# Reading a minibinder's interface with a PEGA domain protein

The starting design is a helical minibinder of 93 residues, set against a PEGA domain-containing protein from Streptococcus.

Target sequence: MSEITVSRQTGLVGVLMKVNVYINGECVANLSKDETVTLPLPEGLDMVKLYVDQRGAFTRSKEVIVKAGQTAVIKASAMKTLLGIFGKILGIPYLSIEVTD

Starting binder: SSDLEAVVNAVRKEMGGVILSEKDKEELRKIAELVVLIFRKALGGVDIDLATRIVLAVIMNDYKVIDEFNKVWDKLSEKEREEVEAEAERLEN

This is the structural model for those sequences.
Amino acid sequence: MSEITVSRQTGLVGVLMKVNVYINGECVANLSKDETVTLPLPEGLDMVKLYVDQRGAFTRSKEVIVKAGQTAVIKASAMKTLLGIFGKILGIPYLSIEVTD
Amino acid sequence: SSDLEAVVNAVRKEMGGVILSEKDKEELRKIAELVVLIFRKALGGVDIDLATRIVLAVIMNDYKVIDEFNKVWDKLSEKEREEVEAEAERLEN
Repeated sequence: MSEITVSRQTGLVGVLMKVNVYINGECVANLSKDETVTLPLPEGLDMVKLYVDQRGAFTRSKEVIVKAGQTAVIKASAMKTLLGIFGKILGIPYLSIEVTD
Repeated sequence: SSDLEAVVNAVRKEMGGVILSEKDKEELRKIAELVVLIFRKALGGVDIDLATRIVLAVIMNDYKVIDEFNKVWDKLSEKEREEVEAEAERLEN
């Protein structure tokens, strides 16, 4: 049984929009504020590439590698939203993922 | 400051029935502080209505005010932009 845990801890940034979770390029979850889910890994895999985005945002998070049993914590930066999304610092994502055991 | 509190109160009013934790309230204040700082450096004062809309844009991913924010940001010097970015980092830590 191979699973990961994904926890949205983005605070007020984009609070009314769901965060989309992608495992190996496939959207597998849409998280509301403070939501935590466990997600199965594709058959035969003990690690995956994970990234997140939101509808209406111009950027996505950087990809991270998440191993079975780990927790991916989704964070957001209000300051990078203000500076990045409004076209001041192109390509800098405001969403990030911290991996913990 | 009275400008900071005016922006925070206006944002909370526009958020309606959204329940905010104490951590959420602190985050809102930090976002508002940065926006107020930008206005003060760029214009010497705070347009409360526009500042409120900019804070809401961050919270709701609603970018209708992007051109208006860019006009304010463009008034900052390079040094002032560096100062704003440094303060943003301080507020997040």

Every structure and outcome here is a computed prediction, with no binding measurements behind it.

Binder helices 2 through 5 gather around a hydrophobic target helix that includes Ala78, Met79, Leu82 and Phe86. Helices 2 and 3 also meet the target loop from Gly11 to Leu16, hydrogen bonding to its backbone. Each round makes one swap in the working design, meaning the best design so far.

## Helices 5 and 2, and a binder loop

The first swap, A88L, enlarges a helix 5 alanine that rests against target Met79. Would you keep it or drop it? Drop it; predicted binding suffers. Leucine still meets Met79 but finds no new partner, so the space probably suits a smaller side chain.

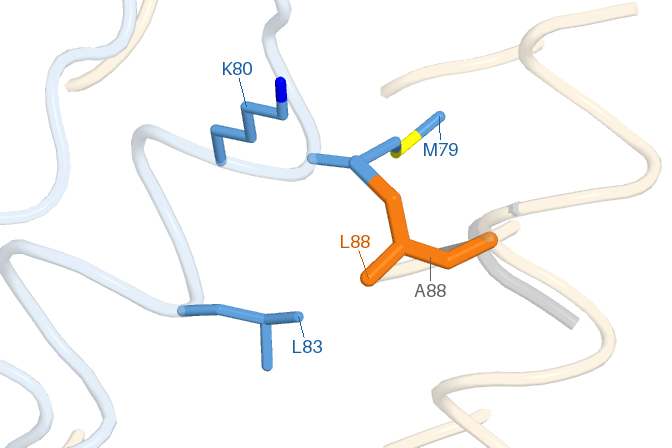
A88L beside target Met79, Lys80 and Leu83, with the old side chain gray, the new one orange and target residues blue. The close-ups each come from a single predicted structure, whose polar contacts are dashed; the description keeps to bonds found in a majority of the models.

D47N removes the charge from binder Asp47, a loop residue with no lasting target contact. Do you think it pushes affinity up or down? Neither direction, the model suggests. Asparagine is just as uninvolved, and Asp47 stays.

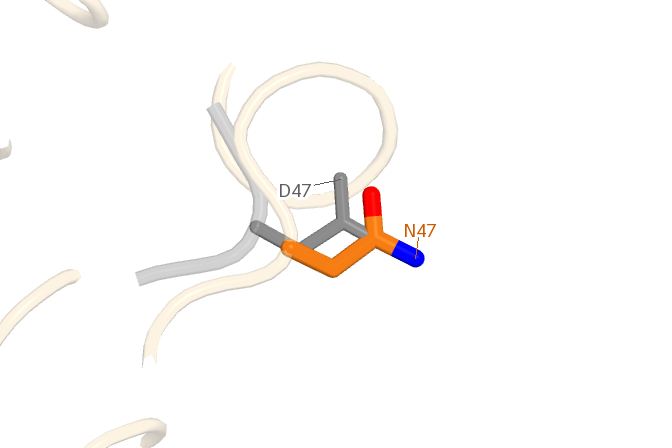
D47N, with no target residue near enough to draw.

E27N shortens Glu27 of helix 2, which lies against target Gly11 and Leu12 and hydrogen bonds to the Leu12 backbone. Does it help or harm? It harms predicted binding. Asparagine only grazes Leu12, probably lacking the reach to make the bond.

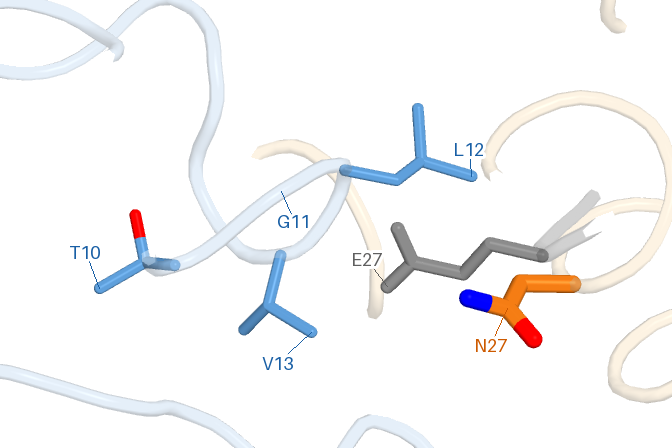
E27N beside target Thr10, Gly11, Leu12 and Val13.

I31M replaces a branched helix 2 residue that touches target Ala78. Is this one to keep or to drop? Keep it; predicted binding improves. Methionine spans target Ala78, Met79 and Leu82, while several neighboring contacts rearrange. Its longer, flexible chain seems to follow the hydrophobic surface better, and Met31 joins the working design.

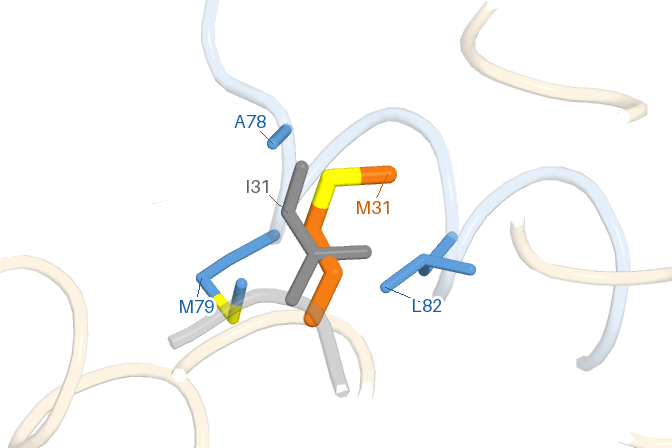
I31M beside target Ala78, Met79 and Leu82.

L37F puts a ring on helix 2 where Leu37 has no regular partner on the target. Which way would you expect affinity to move? Neither way, as modelled. Phenylalanine finds no partner either, so Leu37 remains.

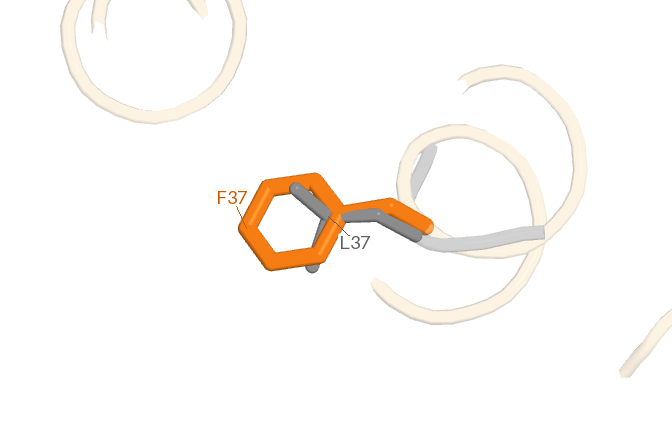
L37F, with no target residue within drawing distance.

L28F enlarges a helix 2 leucine that only brushes target Leu12. Is that a help or a hindrance? A hindrance to predicted binding. The ring settles against Leu12, and helix 4 gains contacts with target Gly87 and Lys88. These gains don't explain the decline, a reminder that more contact need not make a better design.

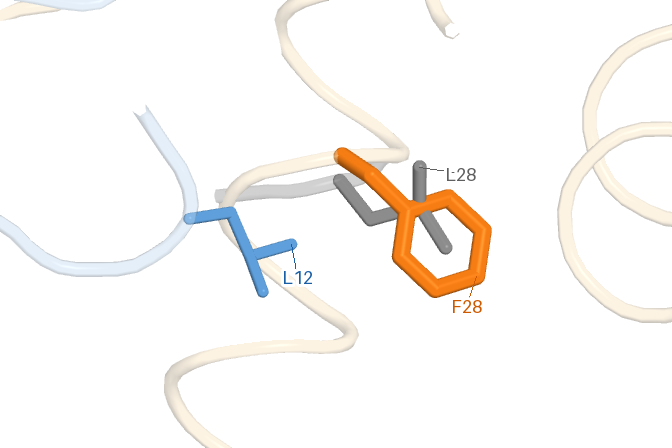
L28F beside target Leu12.

## Helix 3 and the loop after it

Y63F takes the hydroxyl off binder Tyr63, a loop residue leaning on target Ile85. Would you keep the swap or drop it? Either way; predicted binding hardly shifts. Phenylalanine preserves the Ile85 contact, suggesting that the ring is enough. The working design retains tyrosine.

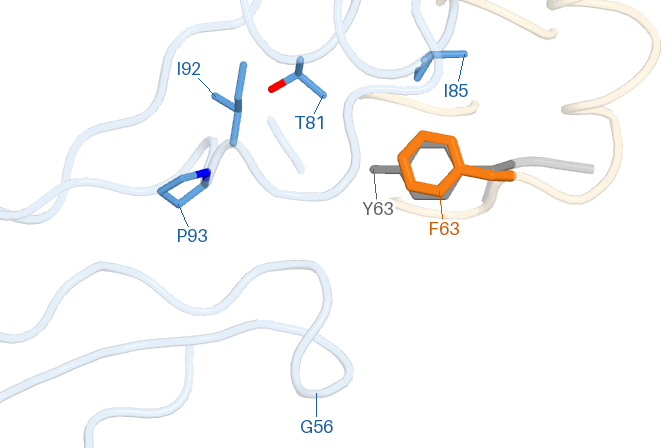
Y63F among target Gly56, Thr81, Ile85, Ile92 and Pro93.

V58Y changes a helix 3 valine that nestles among target Val13, Thr81 and Leu82 and shares a backbone hydrogen bond with Gly14. In your view, does affinity rise or fall? It falls sharply in the prediction. Tyrosine keeps those partners, but nearby binder Asn61 loses its bond to target Gln54 and its contact with Gly56. The ring may be too bulky for this spot between the target's loop and helix.

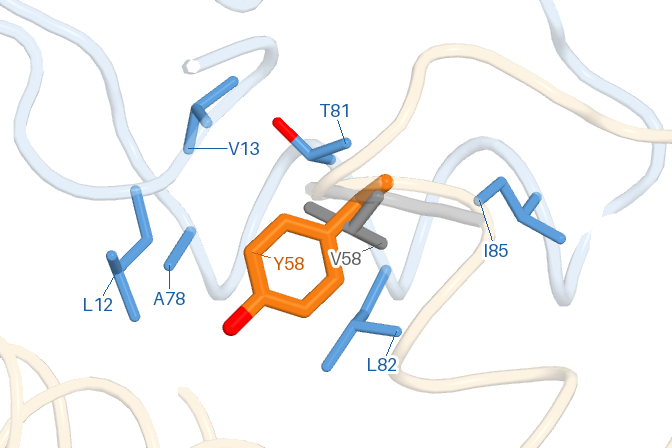
V58Y among target Leu12, Val13, Thr81 and Leu82.

## Helix 5

E92I replaces binder Glu92, which hydrogen bonds to target Ser77 and lies against Met79. Does it help or harm? It harms predicted binding badly. Isoleucine keeps the Met79 contact without the bond, and binder Met31 slips off Met79. The missing bond need not be the cause, since isoleucine branches close to the backbone and may sit awkwardly at this helix end.

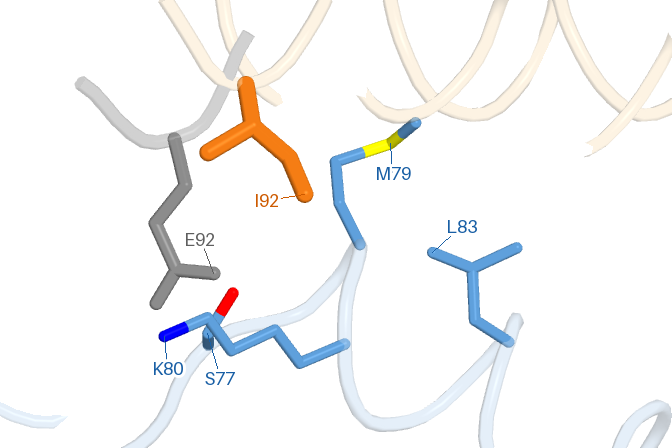
E92I beside target Ser77, Met79, Lys80 and Leu83.

E92A trims the same glutamate, the partner of target Ser77 and Met79, to a methyl group. Keep it or drop it? Either would do; computed binding is about the same, and Glu92 stays. Alanine still touches Met79, so the Ser77 bond looks dispensable when the replacement is small and comfortable in a helix.

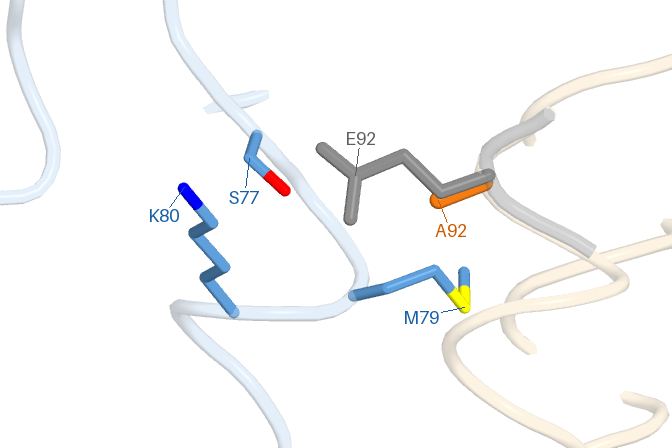
E92A beside target Ser77, Met79 and Lys80.

E92P puts proline at that position next to target Ser77 and Met79. Would you say affinity goes up or down? Far down, by prediction. Proline makes no lasting contact, and binder Met31 loses target Met79 and Leu82. Lacking a backbone amide hydrogen, proline probably distorts the helix end and shifts how the binder sits.

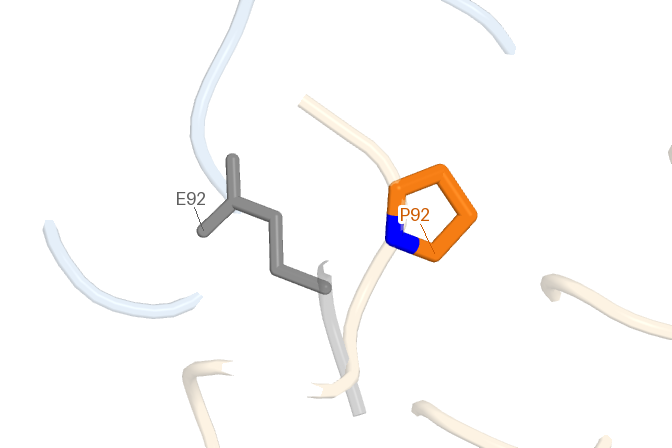
E92P, with the old binder laid onto the new pose and no target residue near enough to draw.

V84Y enlarges a helix 5 valine that just skims target Leu83. Does the binder gain or lose? It loses heavily in predicted binding. Tyrosine has no settled target contact, and binder Met31 again leaves target Met79 and Leu82. The ring may disturb the packing of the binder's own helices.

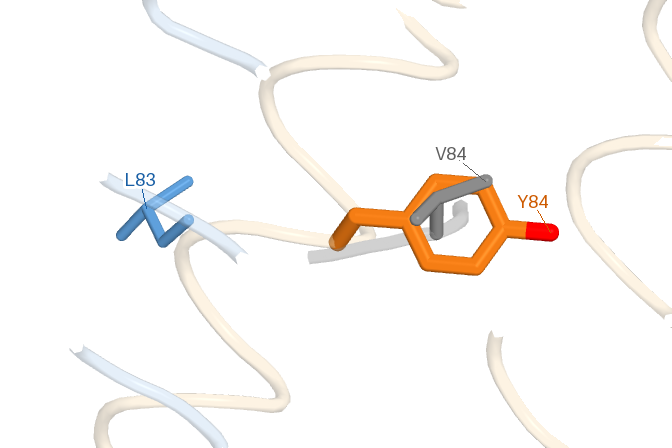
V84Y beside target Leu83.

## Helices 2 and 4

D24Y replaces Asp24 of helix 2, which touches target Leu12 and forms a salt bridge with Lys33. Would you take it or leave it? Either way; modelled binding barely moves. Tyrosine lies against target Gly11 and Leu12 and hydrogen bonds to Asp34, perhaps offsetting the lost bridge. Asp24 is retained.

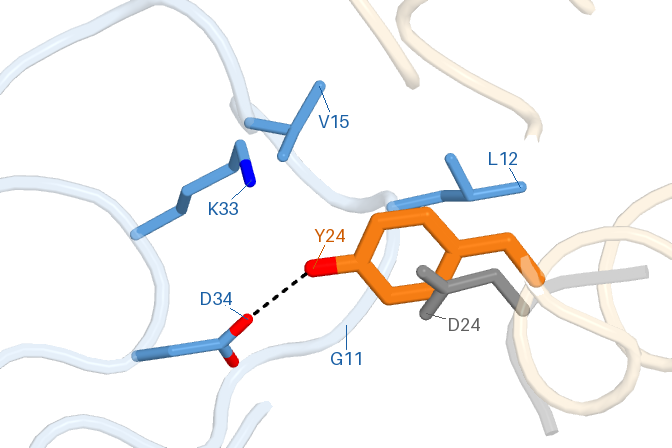
D24Y beside target Gly11, Leu12, Lys33 and Asp34.

F69T puts a small polar residue on helix 4, where Phe69 meets target Phe86. Does that send affinity up or down? Up, by a large predicted margin. Threonine touches target Ile85 and Phe86 and hydrogen bonds to the Ile85 backbone, while binder Val35 also reaches Phe86. Removing the binder's ring may let the target's ring settle deeper, with the hydroxyl adding a polar anchor. Thr69 is carried forward alongside Met31.

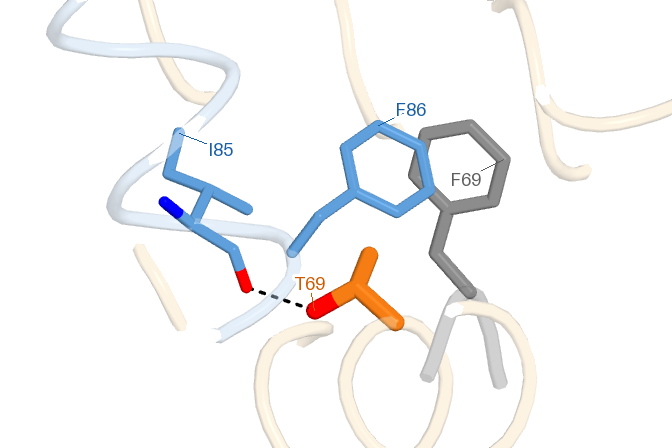
F69T beside target Ile85 and Phe86.

## Around target Met79 and Ile85

L34E brings a charge to helix 2, where Leu34 rests on target Met79 and Leu82. Does it help or harm? It does great harm to predicted binding. Glutamate scarcely reaches Met79, and binder Met31 loses both of those target residues. A carboxylate is costly to remove from water, and this oily patch likely offers nothing in return.

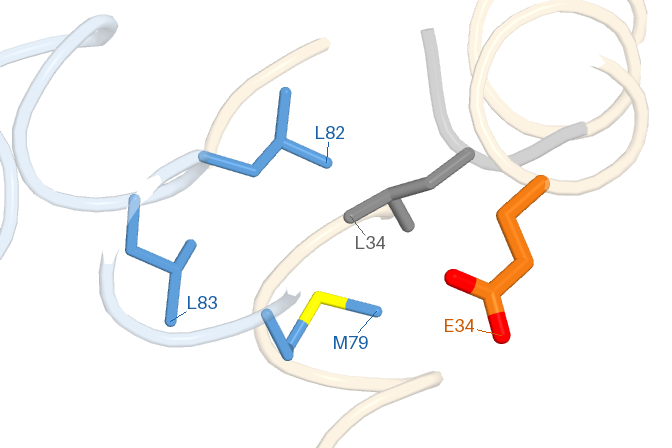
L34E beside target Met79, Leu82 and Leu83.

Y63R changes binder Tyr63, which now touches target Phe58, Ile85 and Ile92. Should it stay or go? It goes; expected binding weakens. Arginine keeps Phe58 and Ile85 but misses Ile92, and binder Asn61 loses contacts, including its bond to the target Arg55 backbone. A flexible, charged chain seems a poor substitute for the ring.

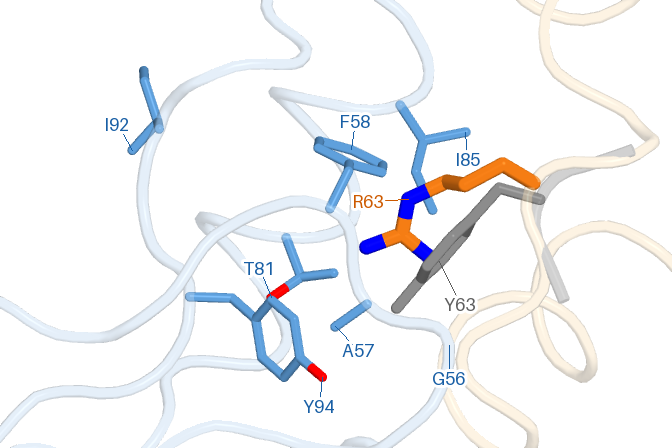
Y63R among target Gly56, Phe58, Ile85 and Ile92.

L34F sets a larger hydrophobic residue where binder Leu34 meets target Met79 and Leu82. What is your guess, higher affinity or lower? Lower, as computed. Phenylalanine keeps both partners and adds Leu83, but binder Thr69 loses its bond to the target Ile85 backbone. The extra bulk may nudge the target helix out of place.

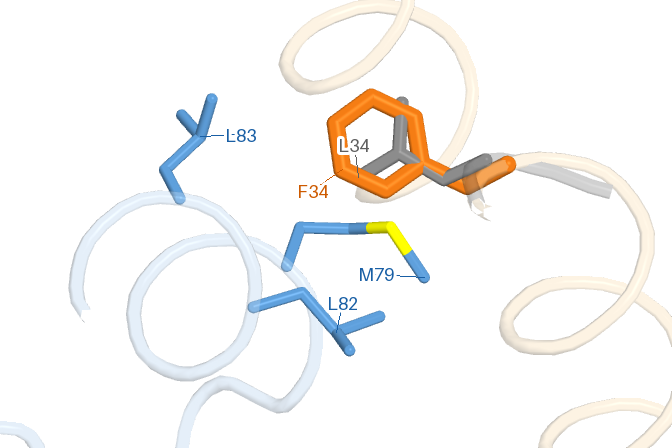
L34F beside target Met79, Leu82 and Leu83.

Y63M offers a flexible, nonpolar chain in place of the ring against target Phe58, Ile85 and Ile92. Helpful or harmful? Harmful to predicted binding. Of those partners, methionine holds only Ile85, and binder Asn61 again loses its bond to target Arg55. Taken with the phenylalanine and arginine rounds, this suggests that aromatic shape matters here.

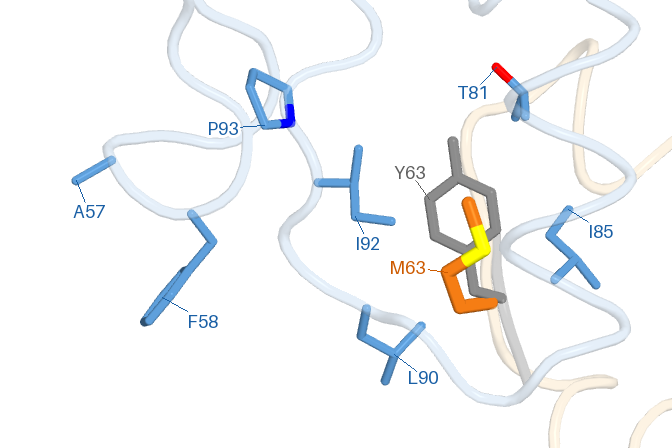
Y63M among target Phe58, Ile85, Leu90 and Ile92.

E92L exchanges the binder glutamate beside target Ser77 and Met79 for leucine. Would you keep it or drop it? Drop it; predicted binding suffers. Leucine touches Met79 but cannot bond to Ser77, and binder Glu85 loses its salt bridge to target Lys88. Since alanine is tolerated in an earlier round, hydrophobic bulk is a likelier culprit than the missing Ser77 bond.

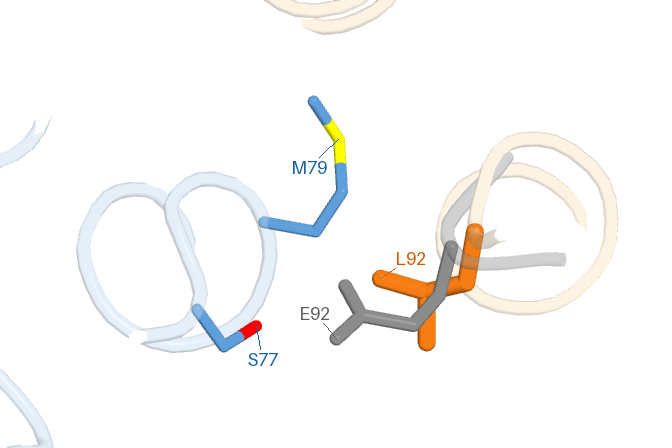
E92L beside target Ser77 and Met79.

## The whole interface

The best design of the series carries I31M and F69T, and its predicted binding is far better than that of the start.

Final binder: SSDLEAVVNAVRKEMGGVILSEKDKEELRKMAELVVLIFRKALGGVDIDLATRIVLAVIMNDYKVIDETNKVWDKLSEKEREEVEAEAERLEN

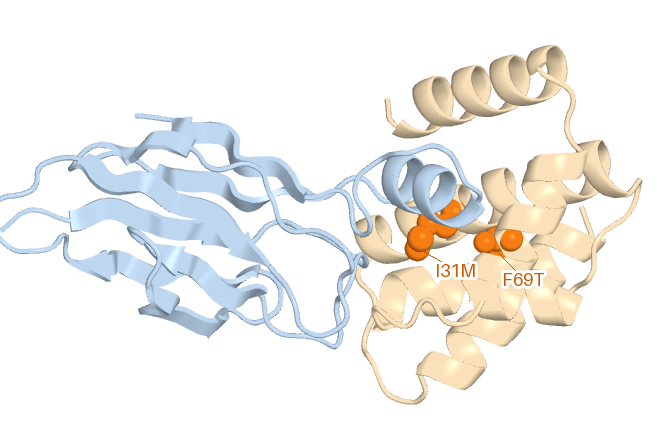
The final complex, with the target pale blue, the binder pale orange and the changed side chains, Met31 and Thr69, as orange spheres.

The predictions favor a closely fitted hydrophobic cradle around the target helix. On the binder, that means flexible methionine at 31 and medium-sized leucine at 34 over target Met79 and Leu82, compact valine at 58, and an aromatic ring at 63 against target Ile85. At 69 they favor threonine, which can bond to the target backbone while binder Val35, Ile38, Phe39, Ile54, Val72 and Trp73 surround target Phe86.

Along the target loop, they favor the reach of binder Glu27 to the Leu12 backbone, next to the backbone bonds made by binder Val58 and Ile59. Helix 5 fares best with small residues at 84 and 88 and with glutamate or alanine at 92. Binder positions 24, 37 and 47 each tolerate the one alternative tried.

The changes to avoid, as modelled, are a negative charge at 34, aromatic bulk at 28, 34, 58 or 84, a shorter chain at 27, loss of the ring at 63, leucine at 88, and proline or a large hydrophobic residue at 92. Against this target, the size and shape of a side chain appear to matter more than how many neighbors it touches.